# Designing a nanobody against toxin RelE1

The target is toxin RelE1 from Devosia, possibly a single domain of it: MPHLAYTDQALRDLQRLRAFLLVKNLRAAARAGETILSYLDALETAPEIGRPLDAKRRELVIPFSNGGYVALYEYLPLENLIVVQSIRHQNEISGG

The starting nanobody, numbered sequentially along its chain like the target, is: EVQLVESGGGLVQAGGSLRLSCVASGITISGRTLAWYRQPPGNERDWVATIKPTGTHYADSVKGRFTVSRDNAKNTLYLQMNSLEPEDTATYYCWDYHEIIWGQGTLVTVSS

Backbone model:
Amino acid sequence: MPHLAYTDQALRDLQRLRAFLLVKNLRAAARAGETILSYLDALETAPEIGRPLDAKRRELVIPFSNGGYVALYEYLPLENLIVVQSIRHQNEISGG
Amino acid sequence: EVQLVESGGGLVQAGGSLRLSCVASGITISGRTLAWYRQPPGNERDWVATIKPTGTHYADSVKGRFTVSRDNAKNTLYLQMNSLEPEDTATYYCWDYHEIIWGQGTLVTVSS
Repeated sequence: MPHLAYTDQALRDLQRLRAFLLVKNLRAAARAGETILSYLDALETAPEIGRPLDAKRRELVIPFSNGGYVALYEYLPLENLIVVQSIRHQNEISGG
Repeated sequence: EVQLVESGGGLVQAGGSLRLSCVASGITISGRTLAWYRQPPGNERDWVATIKPTGTHYADSVKGRFTVSRDNAKNTLYLQMNSLEPEDTATYYCWDYHEIIWGQGTLVTVSS
């Protein structure tokens, strides 16, 4: 199974998203975090589930509540690696 | 409150060794996925190593030289770094995937 790793941007995105929700609702922040990580962990067993964006990158839609999140990732089968590059709220403008 | 505190960094000559520690509080590290990342001066944070209940994983640049481990009784994650090179100079952070948190980091400087 490929291993899941995060770029510096993806780590900062996770912290930003968690911090935003904590200001509004502690329980919602916990549920959103668990949902995001659960969907990302599923990539280790189904690395090609995300929608192809270009030759290298895929986009994983993570439904949550009235919206959701979008994770941009790259599957590197030769390195046995999945690299999460960024995570955004679905209401943000898609940058791919 | 969940906290991760890294320590053990310092100045070391190329070829030397250091062991970094990450002491956790507010969580129990047993059964969790944790990782080490490093940030070279003026650069982005790079993945170094991950420890899962099922095993360990390493970036190609450190494989064979670094070993990640944990001591559940001390609630502490370790990174043993051997055969250090100047390119290993960075601030090292431990990261908890479940709480989405890392510590303040510990600086490792490898002199030639």

All structures and binding effects described here are predicted by computation, not measured in a laboratory.

## CDR2 beside the target's His3

Design 1. The binder's Thr50, in CDR2, hydrogen-bonds to the target's His3 and rests against it. Rank T50I against the starting nanobody: which is predicted to bind more strongly?

Prediction: The starting nanobody, which remains the current lead. Ile50 lies against the target's Ala5, and the binder's His57 takes over the hydrogen bond to His3. Isoleucine has no hydroxyl, and its extra bulk may fit poorly beside this strand.

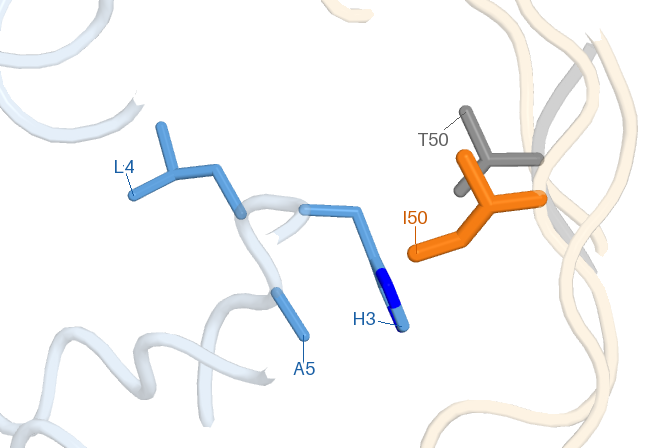
T50I near the target's His3, Leu4 and Ala5, with the old side chain gray, the new one orange and target residues blue. Dashes in these pictures mark polar contacts in a single prediction; the discussion ignores those that don't recur across predictions.

Design 2. The binder's His57, also in CDR2, leans on the target's His3. Would H57S make a stronger or a weaker candidate for binding?

Prediction: Stronger, it seems, and H57S is carried forward. Ser57 still touches His3, while the binder's Thr50 no longer rests on it. In CDR3, Trp95 gains contact with the target's Gln15, and His98 with its Glu34. The nanobody may settle a little differently, but the cause of the gain is unclear.

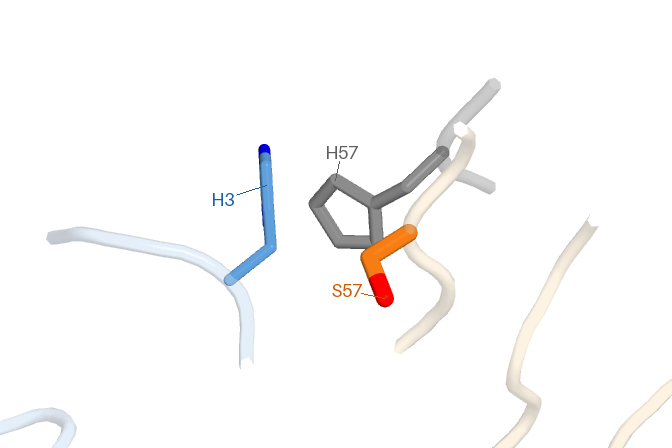
H57S beside the target's His3.

## CDR3 against the target's helices

Design 3. The binder's Tyr97, in CDR3, sits against the target's Tyr6 and Leu37. Does Y97R push the predicted affinity up or down?

Prediction: Up, making H57S/Y97R the current lead. Arg97 keeps the Leu37 contact and forms a salt bridge with the target's Asp41, while the binder's Trp95 picks up Tyr6. The recently gained contacts with Gln15 and Glu34 disappear. Arginine probably suits this spot because its long stem covers leucine while its charged tip reaches aspartate.

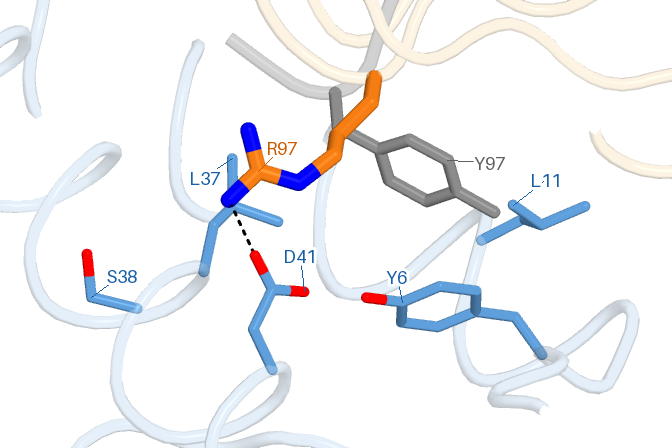
Y97R among the target's Tyr6, Leu11, Leu37, Ser38 and Asp41.

Design 4. The binder's Glu99, in CDR3, holds the target's Arg18 through a salt bridge and a backbone hydrogen bond. True or false: E99H and the current lead are expected to bind about equally?

Prediction: False; the variant is expected to bind worse and is dropped. His99 only grazes Arg18, and both bonds are gone. Histidine may be the wrong shape to lie along this part of the helix.

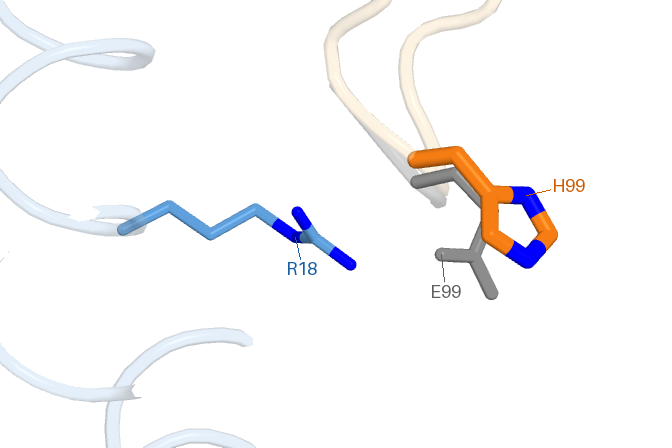
E99H beside the target's Arg18.

## The strand and helix contacts of CDR2 and CDR3

Design 5. In the current lead, the binder's Thr50 only brushes the target's Leu4. Which ranks as the stronger binder, this lead or its T50I variant?

Prediction: The current lead, by a wide margin. Ile50 again meets the target's Ala5, and the binder's Ile100 loses contact with the target's Arg18. Since threonine has little contact to lose here, the larger side chain may be disturbing how the nanobody sits.

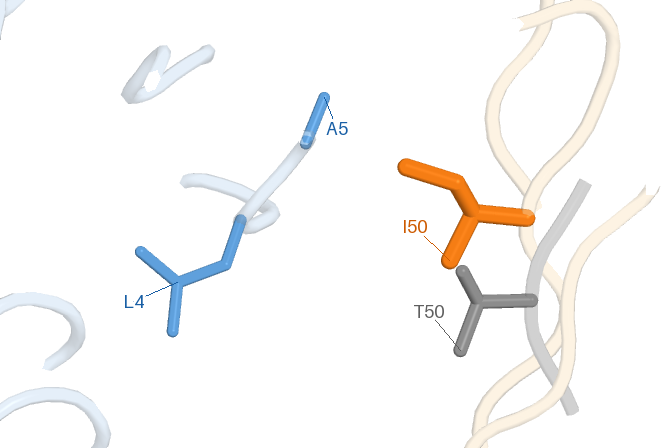
T50I near the target's Leu4 and Ala5.

Design 6. The binder's Ile100, in CDR3, lies across the target's Leu14, Gln15 and Arg18. Is I100T a stronger or a weaker candidate?

Prediction: Neither; it seems equivalent, and Ile100 stays. Thr100 touches only Leu14, and the binder's Glu99 loses its backbone hydrogen bond to Arg18. Threonine branches like isoleucine and may preserve enough of the fit.

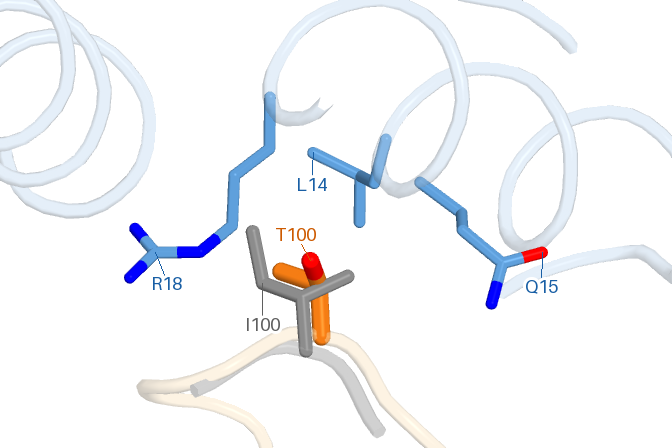
I100T against the target's Leu14, Gln15 and Arg18.

Design 7. E99T replaces the binder's glutamate that makes a salt bridge and a backbone hydrogen bond with the target's Arg18. Which way does the modelled affinity move?

Prediction: Down, so Glu99 is kept. Thr99 makes neither bond and scarcely reaches Arg18. Its short side chain probably offers little in their place.

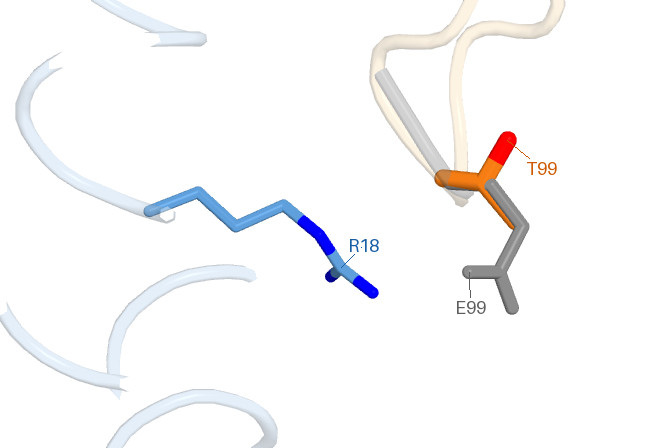
E99T beside the target's Arg18.

Design 8. The binder's Ser57 rests on the target's His3. Claim: S57I leaves predicted binding about the same. True or false?

Prediction: True, and the current lead is unchanged. Ile57 touches His3 as serine does, which suggests that this contact needs neither a hydroxyl nor a small side chain.

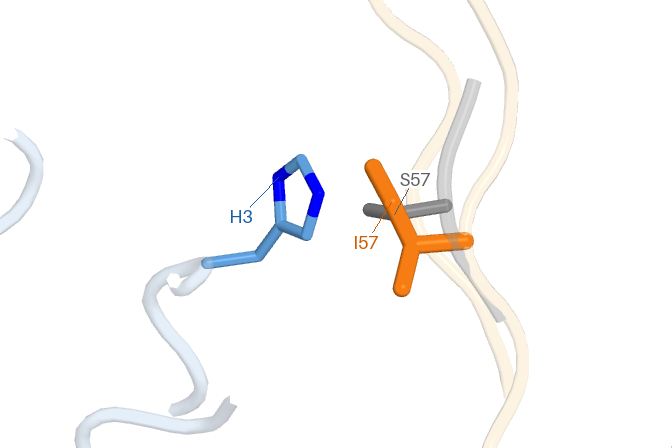
S57I beside the target's His3.

Design 9. The binder's Arg97 covers the target's Leu37 and pairs with its Asp41. Rank R97F against the current lead: which is expected to bind more strongly?

Prediction: Neither; they look equivalent, and Arg97 stays. Phe97 gives up the salt bridge but nestles against the target's Tyr6, Leu11 and Leu37, while the binder's Lys52 pairs with Asp41. The binder's Trp95 leaves Tyr6 and replaces its framework neighbour Trp102 on the target's Gln15. Broader hydrophobic contact and the substitute salt bridge plausibly make up for the loss.

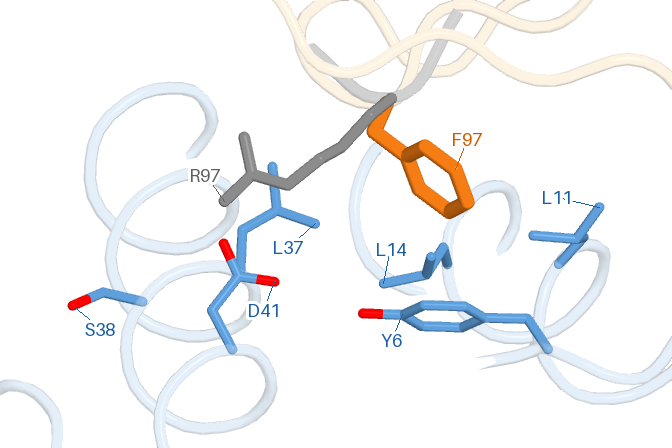
R97F among the target's Tyr6, Leu11, Leu14, Leu37, Ser38 and Asp41.

Design 10. R97V replaces the same arginine, which touches the target's Leu37 and Asp41. Would this be a stronger or a weaker candidate?

Prediction: Much weaker, it seems, and the change is discarded. Val97 keeps only Leu37. Valine is probably too short to offset the lost salt bridge with the wider contact that phenylalanine makes.

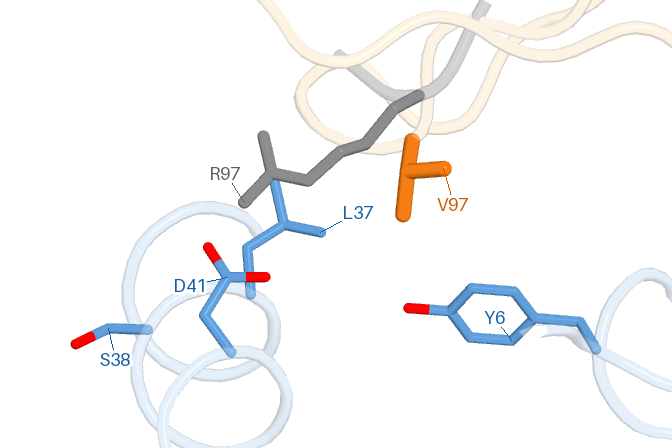
R97V near the target's Tyr6, Leu37, Ser38 and Asp41.

Design 11. E99K reverses the charge of the binder's Glu99, the salt-bridge and hydrogen-bond partner of the target's Arg18. Does the computed affinity rise or fall?

Prediction: Neither, it seems, and Glu99 remains. Lys99 makes only glancing contact with Arg18, as histidine and threonine do, so the contacts do not explain why it fares better than they do. The salt bridge appears dispensable. Perhaps what counts is a long, flexible, charged side chain, which glutamate and lysine share.

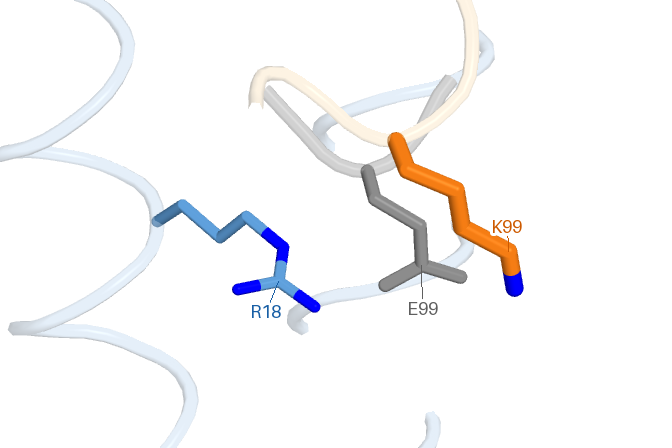
E99K beside the target's Arg18.

Design 12. The binder's Lys52, in CDR2, forms a salt bridge with the target's Glu44. True or false: K52N is predicted to bind about as well as the current lead?

Prediction: False; it is predicted to bind worse, so Lys52 stays. Asn52 has no lasting contact with the target. Shorter and uncharged, it probably cannot engage the glutamate.

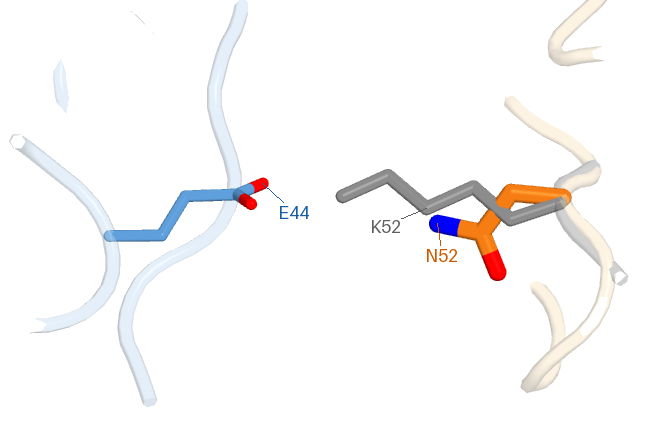
K52N near the target's Glu44.

## Around the target's Leu14, Leu37 and first strand

Design 13. The binder's Ile100 contacts the target's Leu14, Gln15 and Arg18. Between I100K and the current lead, which is the stronger binder in the model?

Prediction: The current lead, by far. Lys100 retains only Leu14. Threonine loses the same contacts without penalty, so the likelier cause is a long, positively charged side chain placed beside hydrophobic Leu14 and near positive Arg18.

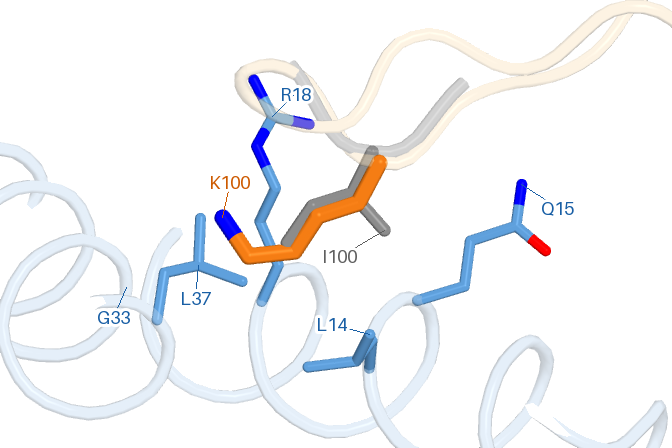
I100K among the target's Leu14, Gln15, Arg18, Gly33 and Leu37.

Design 14. The binder's Trp95, in CDR3, presses against the target's Tyr6 and Leu11. Does W95Y give a stronger or a weaker candidate?

Prediction: A far weaker one, it seems, and Trp95 is retained. Tyr95 touches Leu11 but loses Tyr6. A single ring with a polar hydroxyl probably fills this hydrophobic space less well than tryptophan's fused rings.

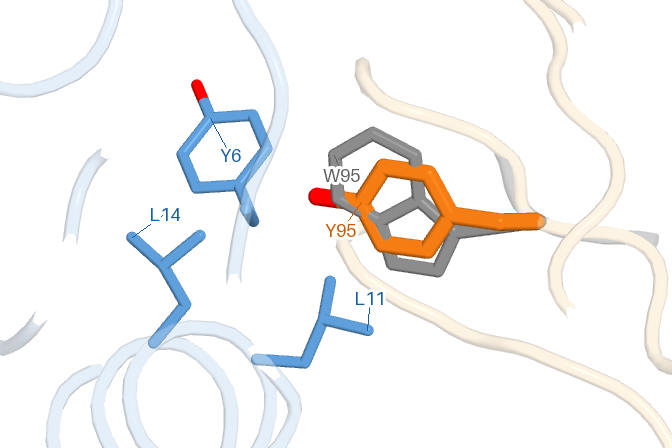
W95Y near the target's Tyr6, Leu11 and Leu14.

Design 15. The binder's His98, in CDR3, has no consistent contact with the target in the current lead. Does H98D move the predicted affinity up or down?

Prediction: Up, and H57S/Y97R/H98D becomes the current lead. Asp98 merely skims the target's Leu37, too little to explain the gain. An effect on the loop's shape or charge balance is possible.

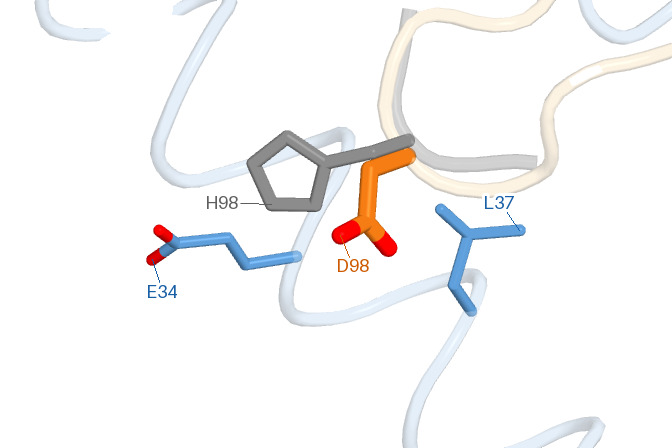
H98D near the target's Glu34 and Leu37.

Design 16. The binder's Ser57 touches the target's His3, and S57H restores the starting residue. Claim: this variant and the current lead have about equal predicted affinity. True or false?

Prediction: True, and Ser57 stays. His57 both rests on His3 and hydrogen-bonds to it, with no clear benefit. Serine's earlier advantage may depend on the rest of the sequence, which now carries Y97R/H98D.

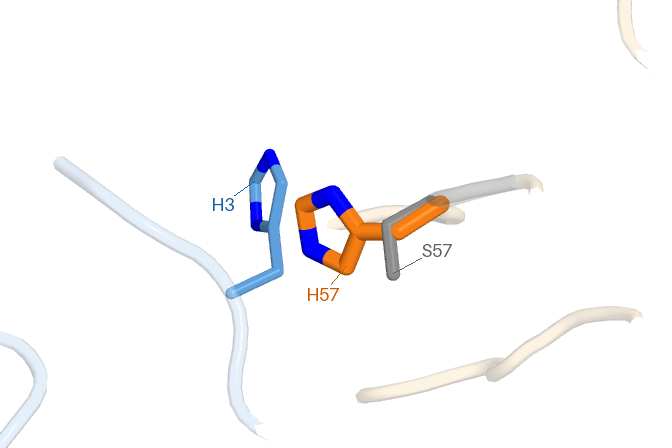
S57H beside the target's His3.

Design 17. The binder's Arg97 lies on the target's Leu37 and forms a salt bridge with its Asp41. Rank R97D against the current lead: which is predicted to bind more strongly?

Prediction: The current lead, by a large margin. Asp97 loses both contacts and puts a negative charge near Asp41. The binder's Asp60 also comes close to the target's Glu79, and the binder's Trp95 trades the target's Tyr6 for Leu14. Repulsion probably compounds the lost contacts.

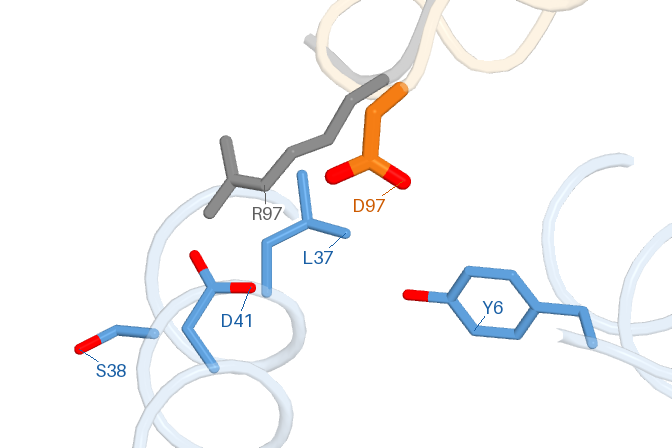
R97D near the target's Tyr6, Leu37, Ser38 and Asp41.

## The whole interface

The best design overall is H57S/Y97R/H98D. It is predicted to bind far better than the starting nanobody, and its interface is modelled with confidence.

Its sequence is: EVQLVESGGGLVQAGGSLRLSCVASGITISGRTLAWYRQPPGNERDWVATIKPTGTSYADSVKGRFTVSRDNAKNTLYLQMNSLEPEDTATYYCWDRDEIIWGQGTLVTVSS

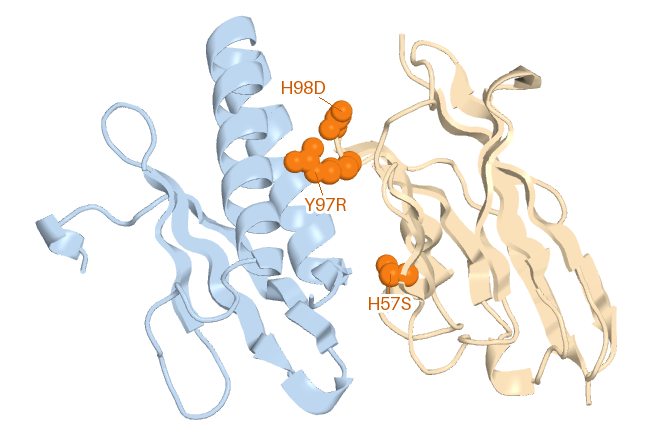
The final complex, with the target pale blue, the binder pale orange and the side chains changed by H57S/Y97R/H98D as orange spheres.

The predictions favor a binder that covers the target's hydrophobic Tyr6, Leu11, Leu14 and Leu37 and offers positive partners to its Asp41 and Glu44. The framework contributes in the model, though its residues are never varied: Tyr37 hydrogen-bonds to the backbone of the target's Tyr6, Arg45 pairs with its Asp8, Trp47 covers its Ala5 and Leu81, and Trp102 meets its Leu11 and Gln15.

In CDR3, the predictions favor tryptophan at 95 and a side chain with reach at 97, either arginine for the salt bridge or phenylalanine for hydrophobic contact. Aspartate is preferred to histidine at 98 for unclear reasons. Position 99 accepts glutamate or lysine, and 100 accepts isoleucine or threonine. In CDR2, Thr50 and Lys52 are favored, while 57 is tolerant once Arg97 is present.

The changes most worth avoiding, given their large predicted losses, are isoleucine at 50, tyrosine at 95, valine or aspartate at 97, and lysine at 100. Asparagine at 52 and histidine or threonine at 99 are also expected to weaken binding.